# Shaping a nanobody against ENPP4

The starting design is a nanobody modelled against human ENPP4. Its CDR3 loop reaches into a pocket lined with aromatic and acidic residues, while CDR2 lies along a neighbouring strand and CDR1 meets a helical patch.

Target sequence: LPPKLLLVSFDGFRADYLKNYEFPHLQNFIKEGVLVEHVKNVFITKTFPNHYSIVTGLYEESHGIVANSMYDAVTKKHFSDSNDKDPFWWNEAVPIWVTNQLQENRSSAAAMWPGTDVPIHDTISSYFMNYNSSVSFEERLNNITMWLNNSNPPVTFATLYWEEPDASGHKYGPEDKENMSRVLKKIDDLIGDLVQRLKMLGLWENLNVIITSDHGMTQCSQDRLINLDSCIDHSYYTLIDLSPVAAILPKINRTEVYNKLKNCSPHMNVYLKEDIPNRFYYQHNDRIQPIILVADEGWTIVLNESSQKLGDHGYDNSLPSMHPFLAAHGPAFHKGYKHSTINIVDIYPMMCHILGLKPHPNNGTFGHTKCLLVDQWCI

Starting nanobody: EVQLVESGGGVVQPGRSLRLSCAASGFTFNRYAMHWVRQAPGKGLEWIGNIYHSGSTYYNPSLKSLVTISRDDSTNTLYLQMNSLRAEDTAIYYCARDYWGEARTSFFDYWGKGTLVTVSS

Predicted structure:
Amino acid sequence: LPPKLLLVSFDGFRADYLKNYEFPHLQNFIKEGVLVEHVKNVFITKTFPNHYSIVTGLYEESHGIVANSMYDAVTKKHFSDSNDKDPFWWNEAVPIWVTNQLQENRSSAAAMWPGTDVPIHDTISSYFMNYNSSVSFEERLNNITMWLNNSNPPVTFATLYWEEPDASGHKYGPEDKENMSRVLKKIDDLIGDLVQRLKMLGLWENLNVIITSDHGMTQCSQDRLINLDSCIDHSYYTLIDLSPVAAILPKINRTEVYNKLKNCSPHMNVYLKEDIPNRFYYQHNDRIQPIILVADEGWTIVLNESSQKLGDHGYDNSLPSMHPFLAAHGPAFHKGYKHSTINIVDIYPMMCHILGLKPHPNNGTFGHTKCLLVDQWCI
Amino acid sequence: EVQLVESGGGVVQPGRSLRLSCAASGFTFNRYAMHWVRQAPGKGLEWIGNIYHSGSTYYNPSLKSLVTISRDDSTNTLYLQMNSLRAEDTAIYYCARDYWGEARTSFFDYWGKGTLVTVSS
């Protein structure tokens, strides 16, 4: 009898918000479950790549969603938030909801998780919502709970995605205590509503719930801009992505483009693809461009303009400001246990274990999450 | 200063065609993907489609057969051709500049003021 699992993401929820702001509802959730204080995410620390890494257990180079903005020179296809539905982009991996619903007598449900409204390997989530940012958290939750209660075959794996605090983090920056406190209080109220709804519907006792996020947020400033147009004529390259990791497709000799860029700013690292640090696991995919530029934390690459963002993410995944957290509650998890760190790719094999699924080959390490689970020997 | 100015709106009869223009200034137009978005009375924003710097276009599936987006990089102008107009196409039509690398939040950093299209018999 496979248990049920609900995976929830609050986009851009920086790990240290937990200790710097008040979360009575989330803290009650954690006290009756487990907390991982830091989740080391994948580089680049952007939304689409990290959400796909959670559900595939793969580094970005292996699952093929290498950024929020991508271009394939062979097919001339573009990928962006407004153009994310071509299965071409998603088909380099098999996400857990596909594996789950292909089992006998199982289905999957999704409320807005990236990729769940796309047929991946000709398989779309059994129940899903087309992405629409104007749909309230309450409506997303209503659909998920309805599907968990009333579906045949039963929904055993469900996902739920919410855009905050990422949107507000970009708008205000994480250092704006007044605005971020208000935003994070609203999120804690939503977590309270989630738990209460699950209790009222009789789901709470037998449902495993993971609350996590894809990345954090760092403060930006008009004093920390890197003007790319001051360093290189725009006619020498095609810009695929801009900040904080720029993706550069040269139109002239790659070495000439590199040489024009390498001394552009002391606050930016310039990498030829083969020179990208191995610790990023961000090299072996044709969707990664021949040159990337990686800004230092809090710096913004611009095209001779000011920046509209006061907070951003996408930086080096070793930065604590880029790390989210993970909390979990349910029959598979210990109660009152805290763990310091896991890798975001470790979430996938843990979820497969909970659901009794055979994981596809992946980059996660089950041993890193064993101490969270009641059926495992810790150490 | 980045500016986007739409024009070509007005009152049009059902079944007719209309072409909207968006004049861009203050930035290097040919480097950016550009979008058309509309808002019908009492409704939320509806994405119509985009055109990348490469010339590649993508459309909202519900509108795909009714619209064509093009651009003229020599005049910094974005176009929306709409055919077989219906009453439900009544809306304010906006052009917008793509914002690099954002997902699931605001992905347009500059918007025009919009041009009203009224489809009325």

Numbering is sequential along each chain and follows no antibody scheme. In CDR3, R104 lies against the target's F48, Y131 and Y161 and forms salt bridges with its D81 and D84, while W100 covers target L239, D241 and L242. Binder R31 and R97 pair with target D229 and E305, respectively.

Every structure here, like every gain, loss or tie, is computed rather than measured. Each design is made from, and compared with, the best so far, called the template.

## Design 1: N30->S/Y99->H

With N30->S in CDR1 and Y99->H in CDR3, predicted affinity is essentially unchanged. Neither residue at position 30 holds a steady contact. Histidine gives up the tyrosine's contact with target K309, which suggests that it contributes little. The template stays.

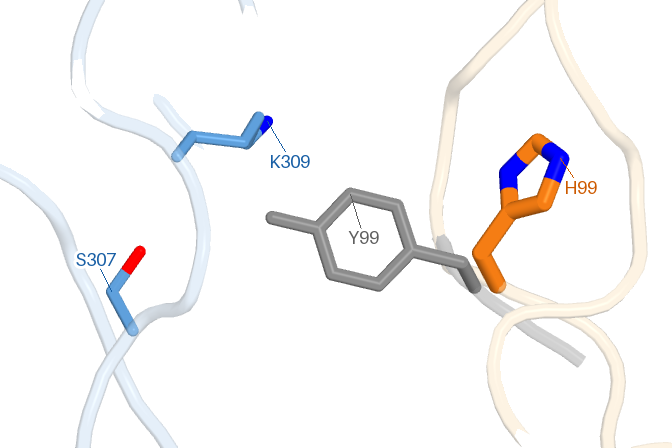
Y99->H near target S307 and K309, with the old side chain gray, the new one orange and target residues blue. In every panel, a dashed line is a polar contact in that particular model; the text follows the consensus of the predictions, so the two can differ.

## Design 2: S54->T

The CDR2 change S54->T is predicted to strengthen binding. Threonine keeps serine's hydrogen bond to target H78 and also rests against the rings of target Y71 and H78, probably helped by its extra methyl group. This becomes the template.

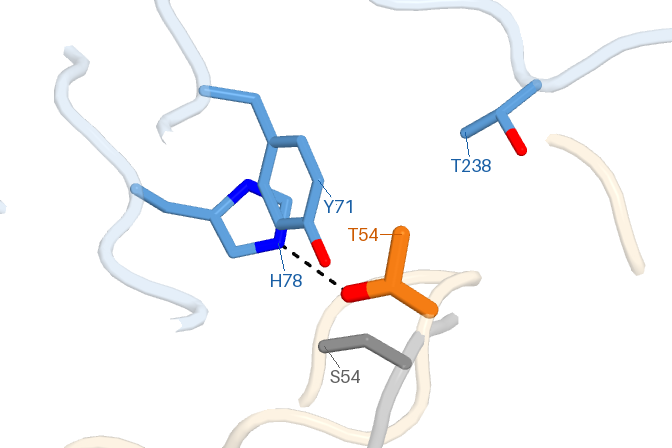
S54->T with target Y71, H78 and T238.

## Design 3: N30->S/N50->S/T54->S

Combining N30->S with N50->S and T54->S in CDR2 slightly decreases predicted affinity, so the template stands. S54 still touches target Y71 and hydrogen-bonds to H78, but no longer nestles against that histidine. This may explain the dip, since position 30 loses only a glancing contact and position 50 has no steady one to lose.

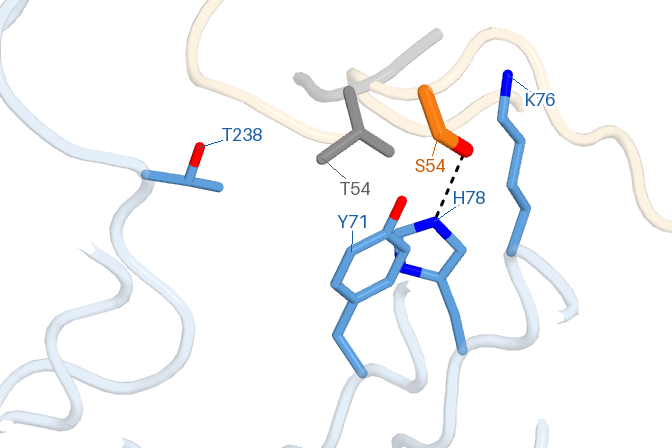
T54->S with target Y71, K76, H78 and T238.

## Design 4: N30->S/N50->Y/T54->S

The N30->S/N50->Y/T54->S design is far less likely to bind, by the model, and is set aside. Y50 hydrogen-bonds to target S80 and touches S82, but binder Y52, S54 and Y58 lose hydrogen bonds to the target's H78–S80 strand. Only position 50 differs from design 3, so the bulky ring probably displaces its neighbours.

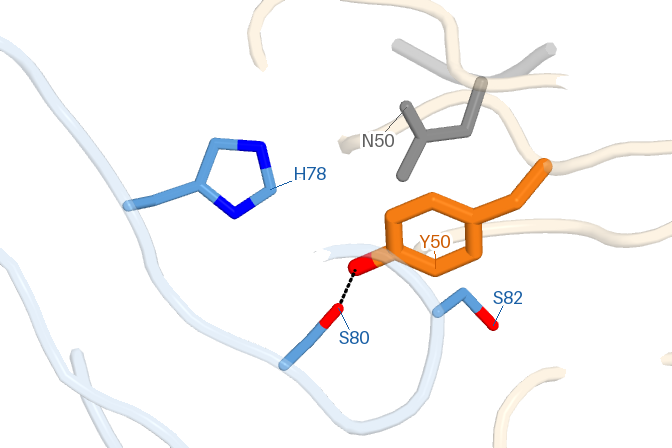
N50->Y beside target H78, S80 and S82.

## Design 5: N30->S/T54->S/R97->K

Predicted affinity decreases sharply when N30->S and T54->S accompany R97->K at the base of CDR3. The salt bridge to target E305 disappears. Lysine keeps the charge but may lack the reach and forked hydrogen-bonding tip of arginine, although this change is not tested alone. The template is retained.

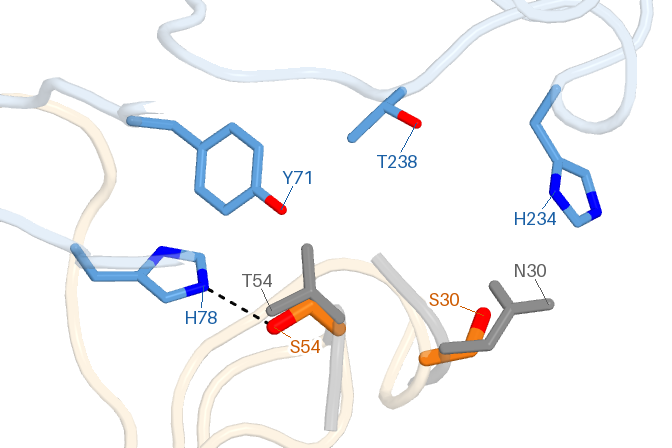
T54->S and N30->S with target Y71, H78, H234 and T238.

## Design 6: R31->M/Y52->T/R104->V

One change in each CDR, R31->M/Y52->T/R104->V, is predicted to weaken binding greatly. All three positions still touch the target, but M31 cannot form the salt bridge to its D229, T52 misses the hydrogen bond to its S80, and V104 leaves its D81 and D84 without their arginine partner. Nonpolar contact seems a poor substitute, though no single change can be blamed. None is kept.

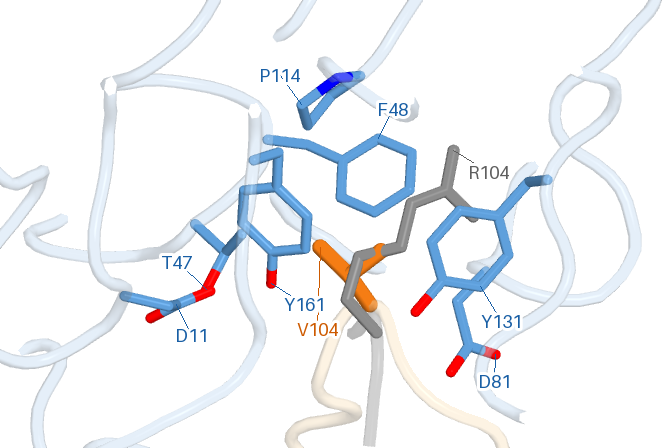
R104->V among target residues including F48, D81, Y131 and Y161.

## Design 7: N30->S/T54->S/E102->Q

Together, N30->S, T54->S and the CDR3 change E102->Q decrease predicted affinity. Glutamine removes a negative charge near target D312, but also forfeits the salt bridge to target K309 and the hydrogen bond to H170. Since binder position 54 loses its ring contacts too, the cost may be shared. The template holds.

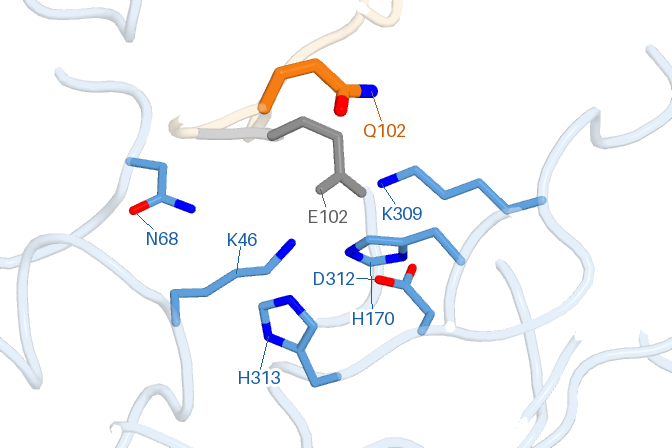
E102->Q with target residues including H170, K309 and D312.

## Design 8: N30->D/G55->D/D98->H

Predicted affinity increases with N30->D in CDR1, G55->D in CDR2 and D98->H in CDR3. D30 turns a glancing contact with target H234 into a hydrogen bond. D55 has no lasting partner, and H98 only grazes target S80 and S82, though removing an acid near this acidic region may help. The gain comes despite binder E102 losing its salt bridge, and its source is unresolved. All three changes enter the template.

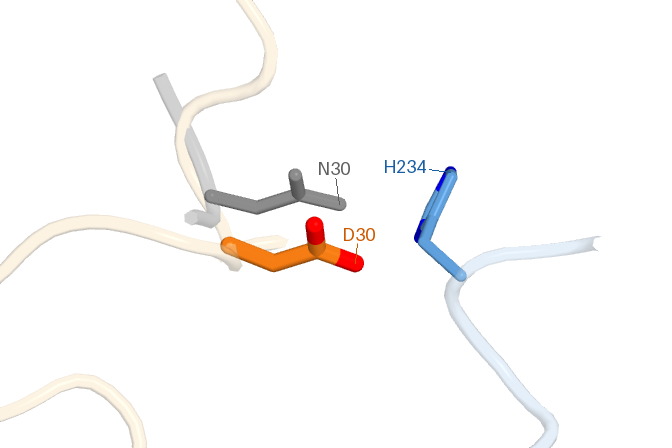
N30->D beside target H234.

## Design 9: D30->S/T54->D/Y99->I

The changes D30->S/T54->D/Y99->I leave predicted affinity about level, and the template stays. S30 drops the bond to target H234, D54 keeps only the hydrogen bond to target H78, and I99 makes no steady contact. Perhaps in compensation, binder W100 gains contact with target L303 and a hydrogen bond to the backbone of target L239.

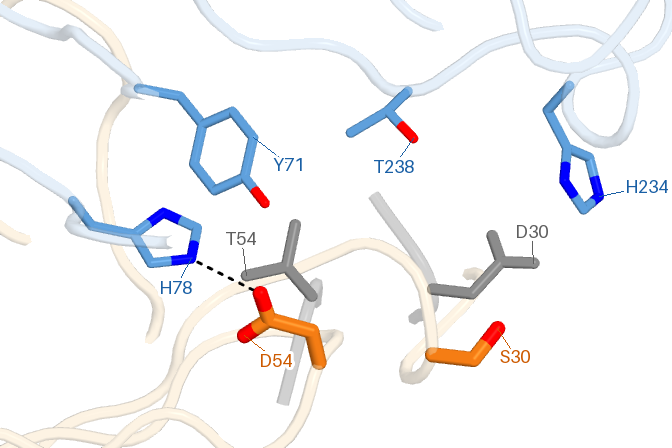
T54->D and D30->S with target Y71, H78, H234 and T238.

## Design 10: H53->Y/T54->D

With H53->Y/T54->D in CDR2, the nanobody is about as likely to bind, by the model. Y53 trades a hydrogen bond to the target's L239 backbone for contact with its H78 and T238. D54 holds target H78 but leaves Y71. The exchanges appear to balance, and the template is unchanged.

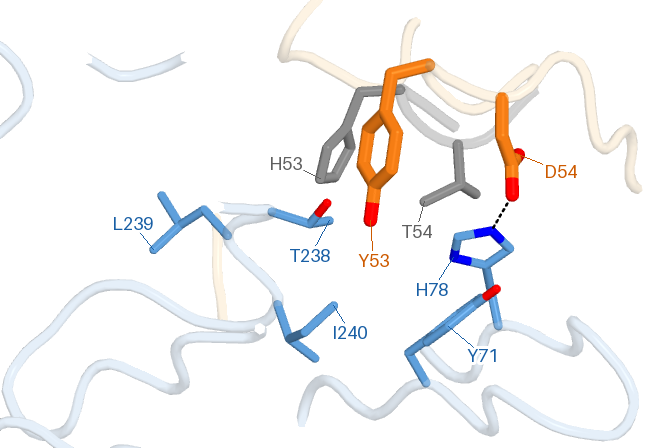
T54->D and H53->Y with target Y71, H78, T238, L239 and I240.

## Design 11: D30->S/T54->D/Y99->V

The combination D30->S/T54->D/Y99->V is predicted to strengthen binding slightly and becomes the template. As in design 9, positions 30 and 54 shed contacts while W100 gains them. The two designs differ only in valine versus isoleucine at position 99. Neither steadily touches the target, so the contacts do not explain the small advantage.

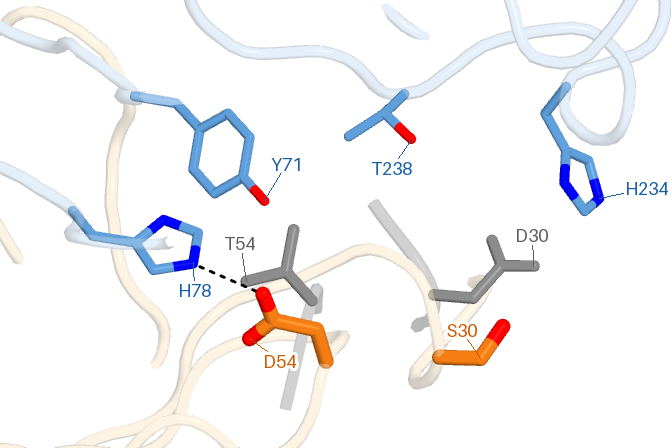
T54->D and D30->S near target Y71, H78, H234 and T238.

## Design 12: G101->N

In CDR3, G101->N decreases predicted affinity and is not kept. Glycine's backbone hydrogen-bonds to target K46 and N68. Asparagine adds contacts with target K46, D241 and the S243 backbone but loses the N68 bond. A side chain here plausibly shifts the loop, since neighbouring W100 also loses its bond to target L239.

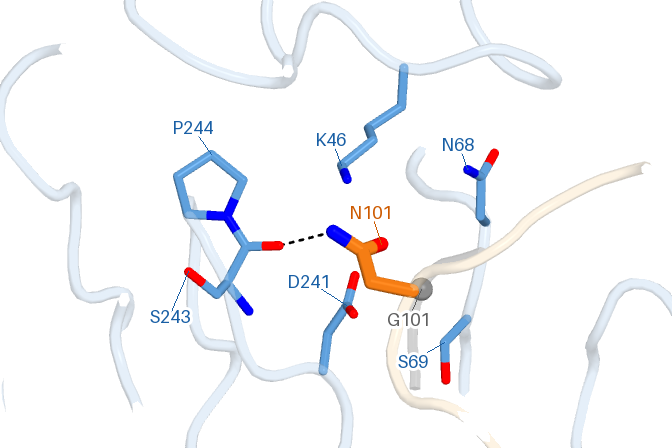
G101->N among target residues including K46, N68, D241 and S243.

## Design 13: A103->I

The CDR3 change A103->I makes the design less likely to bind, by the model. Alanine fits against target T47, F48 and N68. Isoleucine exchanges T47 for target D81, and binder G101 loses its backbone bond to target K46. The branched side chain seems too large for this spot, and alanine stays.

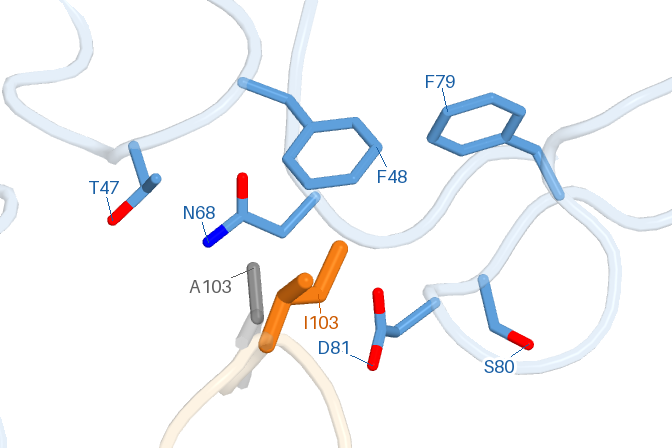
A103->I with target residues including T47, F48, N68 and D81.

## Design 14: H98->E/V99->I/F107->A

A slight decrease in predicted affinity follows H98->E/V99->I/F107->A in CDR3, so the template remains. Positions 98 and 99 have little or no contact before or after. A107 still meets target D81 but no longer reaches S82, and binder N50 loses its bonds to the same loop. The missing ring or the added acid could be responsible.

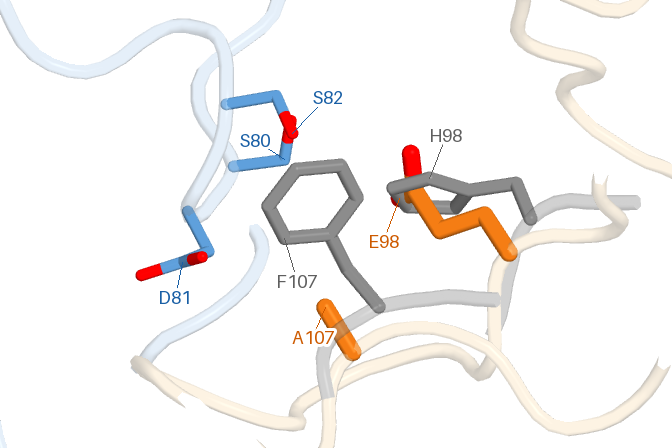
F107->A and H98->E beside target S80, D81 and S82.

## What this target wants from a binder

Design 11 is the best overall. It carries N30->S/S54->D/G55->D/D98->H/Y99->V relative to the start, its predicted affinity is far higher, and its interface is modelled with confidence.

Final nanobody: EVQLVESGGGVVQPGRSLRLSCAASGFTFSRYAMHWVRQAPGKGLEWIGNIYHDDSTYYNPSLKSLVTISRDDSTNTLYLQMNSLRAEDTAIYYCARHVWGEARTSFFDYWGKGTLVTVSS

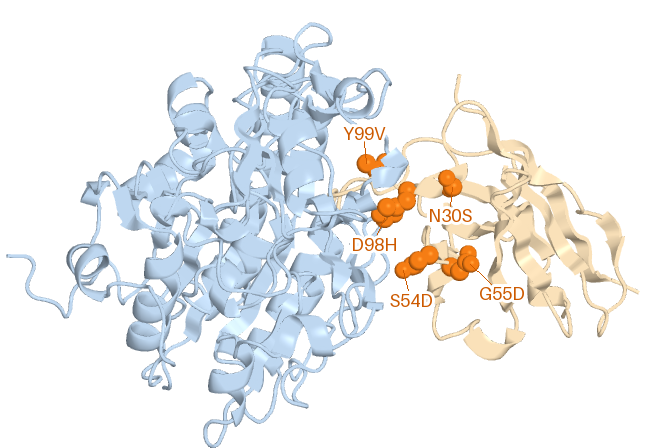
The whole final complex, with the target pale blue, the binder pale orange and side chains that differ from the start as orange spheres.

The predictions favor arginines facing the target's acids: binder R31 at D229, R97 at E305, and R104 at D81 and D84, where it also lies among aromatic rings. In CDR3 they favor glycine at 101 and alanine at 103. The best design also keeps W100 spread over target L239 and L242, E102 paired with target K309, and F107 against target D81 and S82.

Along the target's H78–S80 strand, the model favors a hydrogen-bond network from binder Y52, Y58 and position 54, where threonine beats serine and aspartate is accepted alongside other changes. Position 50 is best kept compact and polar, while positions 30 and 99 tolerate several side chains.

The predictions argue against added bulk at 50, 101 or 103 and against combinations that remove the arginine salt bridges. A larger side chain can gain contacts of its own and still lower predicted affinity, apparently by disturbing its neighbours.